# Designing a minibinder for an ABC transporter substrate-binding protein

The target is an ABC transporter substrate-binding protein from Sphingomonadales, or possibly one domain of it. The site combines a helical face, from N133 to K144, with loops around F22, S107 and N130.

Target sequence: MRIPALFALAAAAVSLAGCDDFPKDPDGTLDRVRAERSFRVGLIAPHEGPGAEAGRAFLGRVAAATGAQPVIEAGSAEPLLKRLEEGELDLVIGAMHEKSPWATSVSLLPPLAQTVTPHGKIRLLPIARNGENAWITLLHGEAKAAGVPE

The binder has 64 residues, and its two helices face this site.

Starting binder: NLYYRLQQIFLKLLEIRDILRKELKKAGGKSEEIKKALKIVKIALLIINKETEKEHKKYKKEKQ

Predicted starting complex, target first:
């Protein structure tokens, strides 16, 4: 096979147009997670049902993708989400209603699990700080791979 | 606030990318039109994220 200059040009053009790494984390979350080999996780009111397995699978996928280990603390939704919004946590996992006052203050990612109750659907979501978009892009992909769409 | 609106747009573009990826898989990876749409969405993600970062820096700078 001859190697035309056209192939080399096309490969370079695709690389420039197809950047996978975004310099878009204002606080450098993805870079810090990779460098420190840890990411800070809040678990809203731990759940022993099917959601717990999906949550563990998701965290395992994120750990494998980053080379980092989750540092986990459990707690109530509002304190954990406030710390996430302020940058004291990198990720929160928990149930979220679409009417939550937090729905635009944080980034809600694809659901990891769903349970139907007499009162409606409860979805276990990974939740990230707004604007950390390289981190969010990685989490989004891992959530789609780990979760079950409803 | 423009910063929050741009962030919501970024998240929607990620969902559109996922939909297009699913449609490409259904087409056996062979639809050139879907591949082109994915390229366009990837460019949109880059542009929106750059504007989001700029608005975040602008807001912090003006508060000082």
């Amino acid at each position: 096979m001859r190697i035309p200059a056209l192939f080399a040009l096309a490969a370079a053009a695709v690389s420039l147009a197809g950047c996978d790494d975004f310099p878009k984390d204002p606080d450098g979350t993805l870079d810090r997670v990779r460098a420190e080999r840890s990411f800070r996780v809040g678990l809203i009111a731990p759940h022993e049902g099917p959601g717990a397995e999906a949550g563990r699978a998701f965290l395992g996928r994120v750990a494998a993708a980053t080379g980092a280990q989750p540092v986990i603390e459990a707690g109530s939704a509002e304190p954990l989400l406030k710390r996430l919004e302020e940058g004291e946590l990198d990720l929160v996992i928990g149930a979220m209603h679409e009417k939550s006052p937090w729905a635009t203050s944080v980034s809600l990612l694809p659901p990891l699990a769903q349970t139907v109750t007499p009162h409606g659907k409860i979805r276990l979501l990974p939740i990230a700080r707004n604007g950390e978009n390289a981190w969010i892009t990685l989490l989004h992909g891992e959530a789609k791979a780990a979760g079950v769409p409803e | 606030n423009l910063y929050y609106r741009l962030q919501q747009i970024f998240l929607k573009l990620l969902e559109i990318r996922d939909i297009l990826r699913k449609e490409l898989k259904k087409a056996g990876g062979k639809s050139e039109e879907i591949k082109k749409a994915l390229k366009i969405v990837k460019i949109a993600l880059l542009i929106i994220n750059k504007e989001t970062e700029k608005e975040h820096k602008k807001y912090k700078k003006e508060k000082q």

Every structure and outcome here is computed, not measured. Each round changes the current lead, the best design so far, and is compared with it. Residues belong to the binder unless labelled as the target's.

## Round 1

Suppose K22→S and L45→W were present. Would the binder be poorer?

Result: Yes, it is predicted to be poorer. K22 sat near the like charge of target K144, and L45 grazed target F22. The variant has no reliable pose to show which change is responsible.

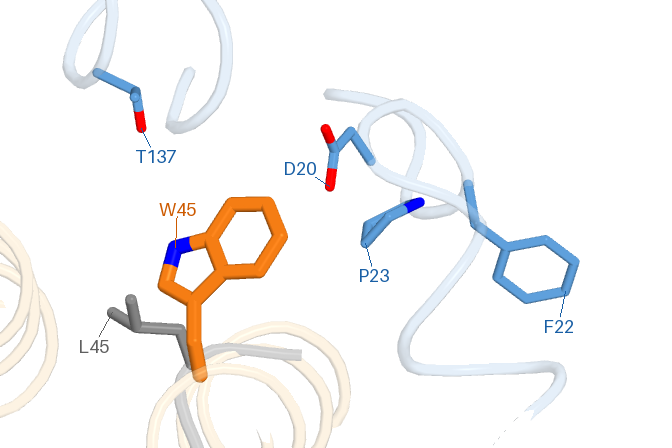
L45→W near target F22 and P23, with the old side chain gray, the new one orange and target residues blue. In every panel, a dashed line is a polar contact in that particular model; only those that persist from model to model count as bonds in the text.

## Round 2

What is your call on Q7→L: keep, cut or indifferent?

Result: Cut; predicted binding worsens sharply. On helix 1, Q7 hydrogen-bonds to target S107, N133 and the G131 backbone, and rests against target N130. Leucine cannot supply those bonds, which probably explains why no convincing pose remains.

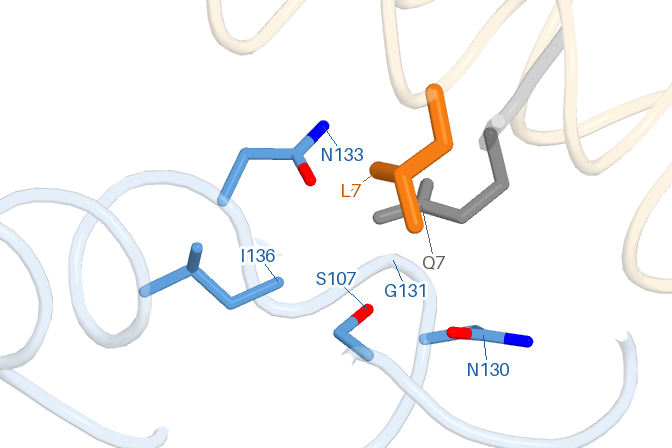
Q7→L among target S107, N130, G131 and N133.

## Round 3

Would you expect L14→E to loosen the binder's hold?

Result: Yes, the modelled hold loosens greatly. L14 lies against target T137 and H140, whereas the variant's placement is uncertain. Burying a charge in place of this hydrophobic side chain is probably costly.

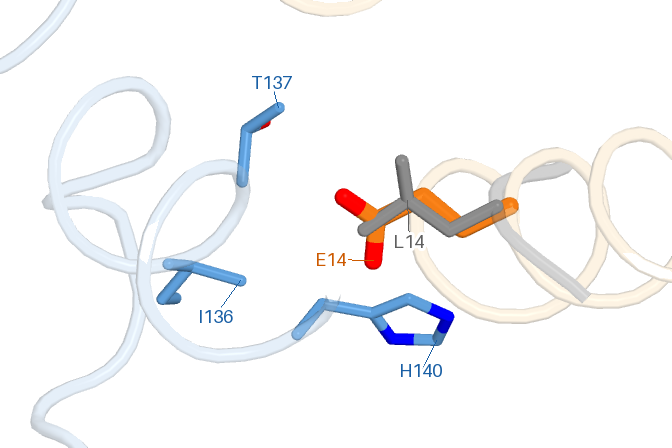
L14→E near target T137 and H140, with the variant laid onto the earlier pose.

## Round 4

Does K42→E improve binding?

Result: No, predicted binding stays about the same. Neither residue makes lasting target contact from this spot on helix 2, so the charge seems unimportant. The starting design remains the current lead.

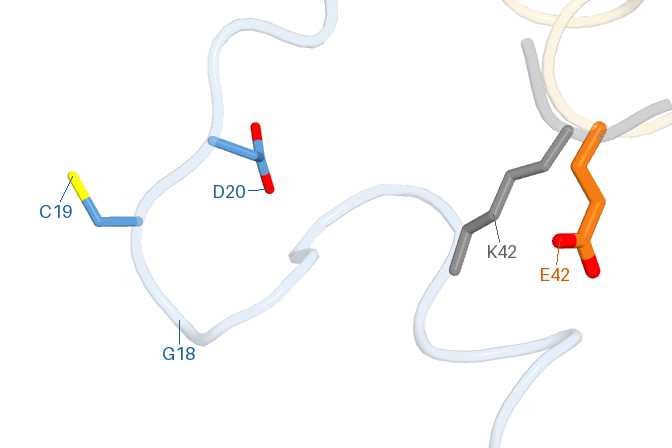
K42→E near target G18, C19 and D20.

## Round 5

Is binding up, down or flat after E53→N?

Result: Up, in the prediction. E53 only brushed target K24, while the shorter, neutral asparagine settles against target P26. On helix 1, E15 also gains a salt bridge with target K144. Both contacts may help, and this variant becomes the current lead.

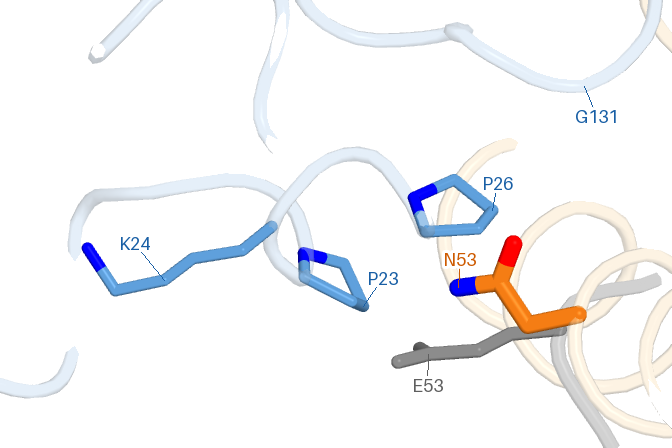
E53→N beside target K24 and P26.

## Round 6

Would you expect Y4→Q with T52→I to destabilise the complex?

Result: No, the complex is predicted to be stabilised. Y4 skimmed target E85, T104 and N130; the slimmer glutamine packs against target T104. I52, like the threonine, makes only glancing contact. Elsewhere, N53 leaves target P26 and K60 nears the like charge of target R129. Neither change can take sole credit, and both join the current lead.

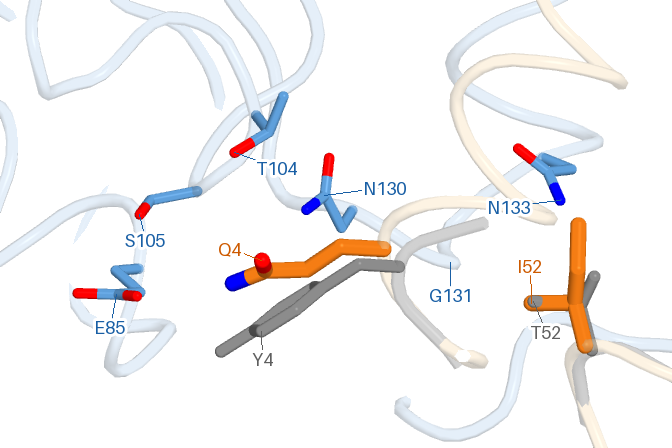
Y4→Q and T52→I near target T104, G131 and N133.

## Round 7

Suppose Q8→M and L45→F were present. Would binding suffer?

Result: Yes, it is predicted to suffer. Q8 rested on target T104, but methionine merely grazes target A103. L45, which now lies against target F22, loses that contact as phenylalanine. Either loss could contribute.

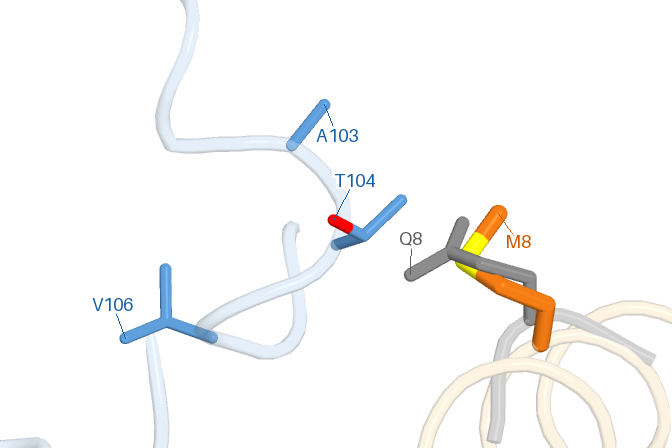
Q8→M near target A103 and T104.

## Round 8

Keep, cut or indifferent: Q7→S, F10→M and K42→N together?

Result: Cut; computed binding falls steeply, with no trustworthy pose. Serine is probably too short for Q7's hydrogen bonds, and methionine lacks the ring that F10 sets against target F22 and N133. K42 had been touching target D21. The three effects cannot be separated.

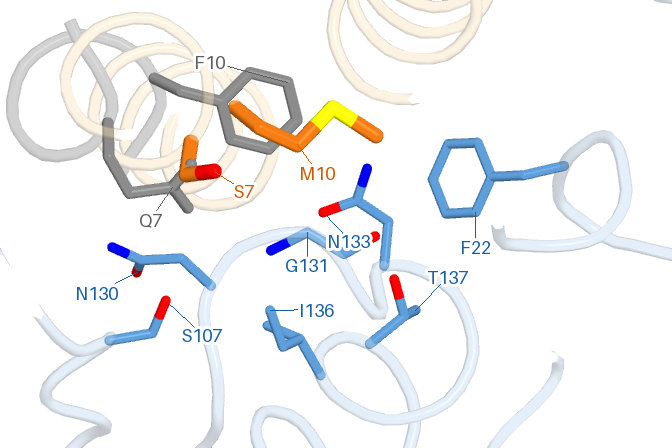
Q7→S and F10→M near target F22, S107 and N133.

## Round 9

Would D18→F loosen the binder's grip?

Result: No, the modelled grip tightens. D18 hydrogen-bonded to target H140 and lay against target K144. Phenylalanine keeps the latter contact, plausibly covering the lysine's hydrocarbon stem, while E15 takes over the bond to target H140. K22 and K60 also lose their like-charge encounters. F18 enters the current lead.

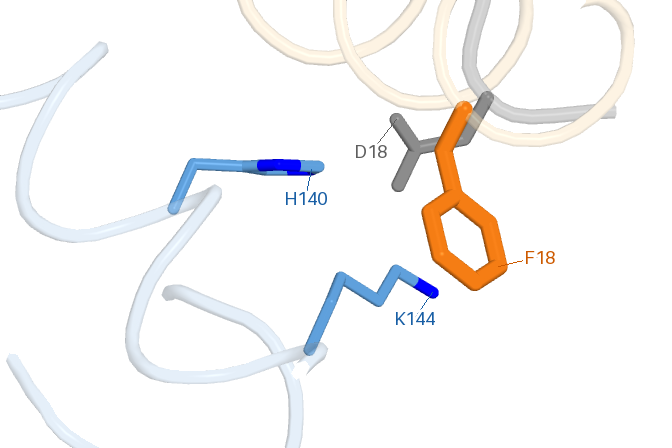
D18→F beside target H140 and K144.

## Round 10

Do Q4→F and F18→W make the binder bind better?

Result: No, predicted binding hardly moves. Tryptophan lies on target K144 as phenylalanine did, while F4 trades Q4's packing on target T104 for a light touch. The extra bulk brings no evident benefit, and neither change is kept.

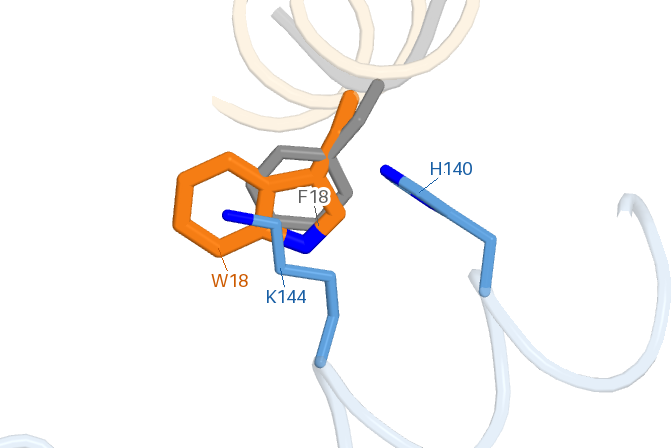
F18→W beside target H140 and K144.

## Round 11

Up, down or flat after L11→E and K42→P?

Result: Far down, by prediction. E11 keeps leucine's packing on target S107 and adds a hydrogen bond to it, but may pay heavily for burying its charge. Proline loses K42's faint contact with target G18 and C19 and could distort helix 2. Q8 also leaves target T104. Either change may be responsible.

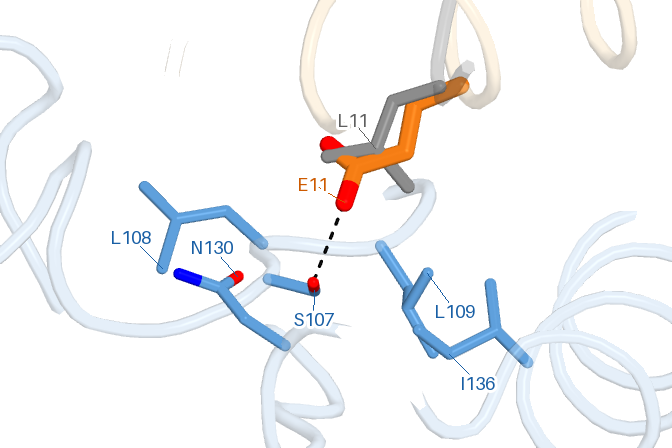
L11→E near target S107, L109 and I136.

## Round 12

Would you expect N49→D to destabilise the complex?

Result: No, predicted stability is much the same. Aspartate keeps the hydrogen bond to target N133, adds one to the target K24 backbone and touches target P23. The cost of desolvating a charge may offset these gains. N49 stays.

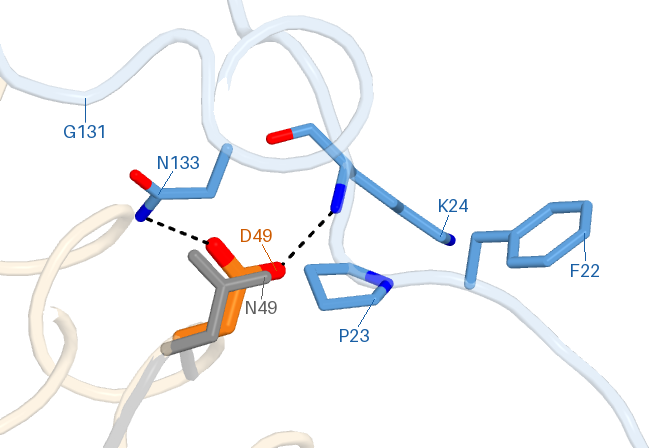
N49→D among target P23, K24 and N133.

## Round 13

Suppose Q4→E and Q7→N were present. Would this be a poorer binder?

Result: Yes, a far poorer one in the model. E4 loses contact with target T104, N7 only brushes target G131 and N133, and the pose shifts. Asparagine retains the amide but seems to lack glutamine's reach, although E4 may share the blame.

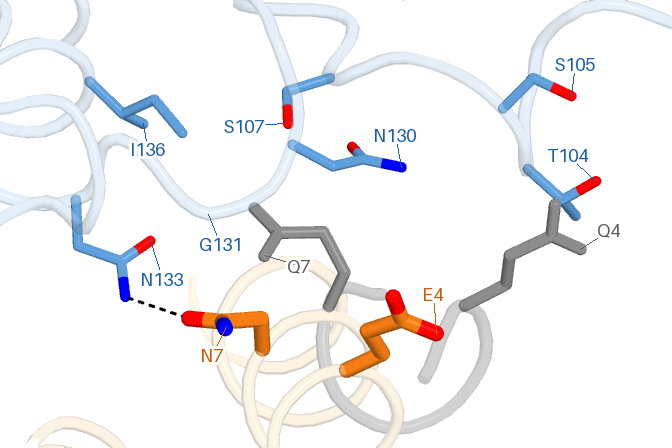
Q7→N and Q4→E near target T104, S107 and N133.

## Round 14

Would you keep, cut or be indifferent to Q7→S with K42→L?

Result: Cut; predicted binding worsens. Serine still touches target N130 but makes none of Q7's hydrogen bonds. L42 gives up only a marginal contact, so position 7 is the likelier cause.

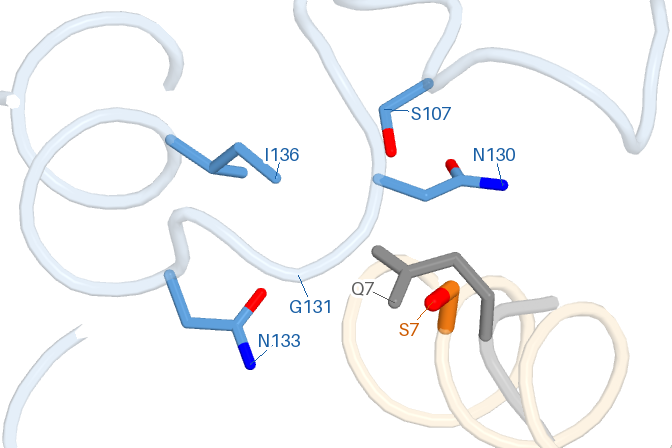
Q7→S among target S107, N130 and N133.

## Round 15

Would K42→E, now made in the current lead, loosen the hold?

Result: No, the predicted hold is about unchanged. The light touch on target G18 and C19 disappears, again suggesting that this lysine contributes little. The change is not kept.

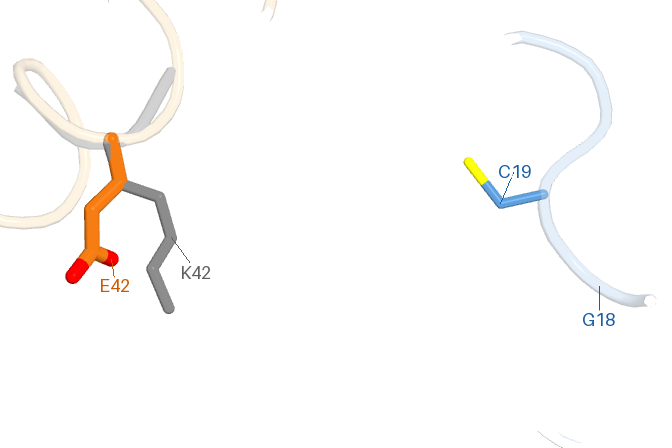
K42→E near target G18 and C19.

## Round 16

Does F10→A improve binding?

Result: No, predicted binding is far worse, and no dependable pose emerges. F10 bridges target F22 and N133, spanning loop and helix. Alanine's methyl group probably leaves that space unfilled.

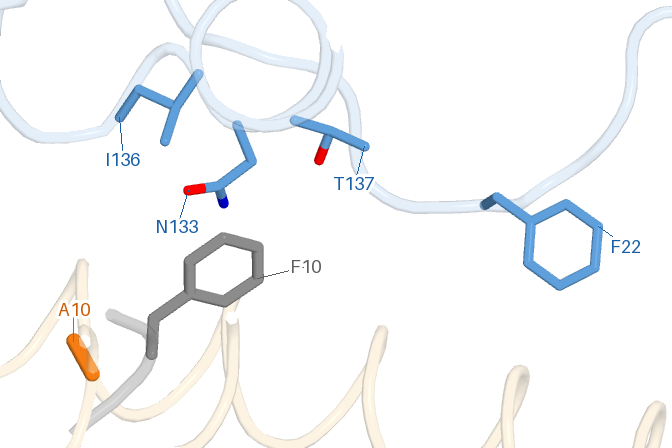
F10→A near target F22 and N133.

## Round 17

Where does binding go after L11→G, F18→Y and Y59→H: up, down or flat?

Result: Sharply down, as modelled. Y18 still lies on target K144, and H59 loses only a faint contact with target E85. Glycine removes L11's packing on target S107 and may weaken the helix. Q7's bond to target S107 and F10's contact with target F22 also vanish. G11 is the main suspect, though it is not tested alone.

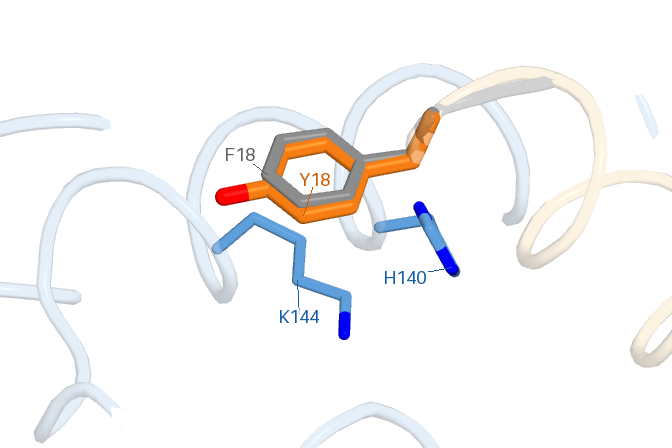
F18→Y beside target H140 and K144, with the old binder laid onto the new pose.

## Round 18

Would you expect Y3→H to destabilise the complex?

Result: No, computed stability stays about level. Histidine still rests on target N130 but loses tyrosine's hydrogen bond to its backbone, so that bond appears dispensable. Y3 stays in the current lead.

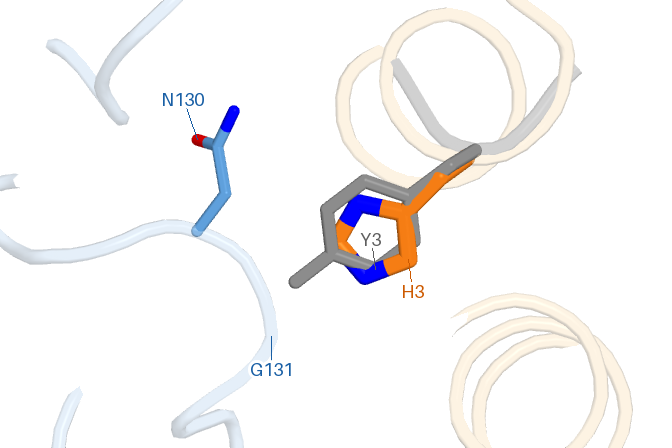
Y3→H beside target N130 and G131.

## Round 19

Suppose Y3→F, H56→Y and Y59→Q were present. Would the binder be poorer?

Result: No, it is predicted to be better. F3 gives up the backbone hydrogen bond but covers target N130 and G131. Y56 keeps histidine's contact with target P26 and reaches target D27, packing against it and hydrogen-bonding to it. Q59 loses the slight contact with target E85. The longer reach of Y56 is a plausible contributor, but no change is isolated. All three are carried forward.

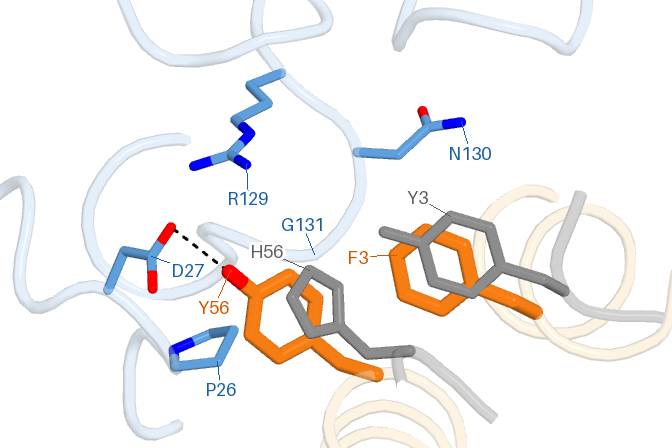
H56→Y and Y3→F near target P26, D27, N130 and G131.

## The final design

The best design overall combines Y3→F, Y4→Q, D18→F, T52→I, E53→N, H56→Y and Y59→Q. It is predicted to bind far better than the start, with a confidently modelled interface.

Final binder: NLFQRLQQIFLKLLEIRFILRKELKKAGGKSEEIKKALKIVKIALLIINKEINKEYKKQKKEKQ

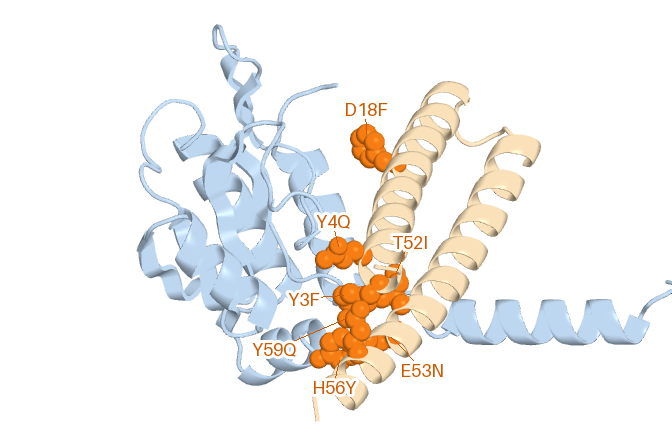
The final complex, with the target pale blue, the binder pale orange and side chains that differ from the start as orange spheres.

## What this target wants

The predictions favor an interface centred on helix 1. Position 7 needs glutamine's length and amide to reach target S107, G131 and N133. Beside it, they favor a ring at 10 and leucines at 11 and 14, against target S107, T137 and H140. At the edges, they favor aromatics at 3 and 18, glutamines at 4 and 8 against target T104, and E15 paired with target H140 and K144.

On helix 2, the favored design sets L46 against target F22 and P23, bonds N49 to target N133, and places N53 and Y56 on target P26, with Y56 and K60 engaging target D27. Position 42 tolerates charge reversal.

The predictions argue against shortening Q7 or making it nonpolar, shrinking F10 and putting charge at 14. More tentatively, since these came with other changes, they disfavor glutamate or glycine at 11, proline at 42 and aromatics at 45.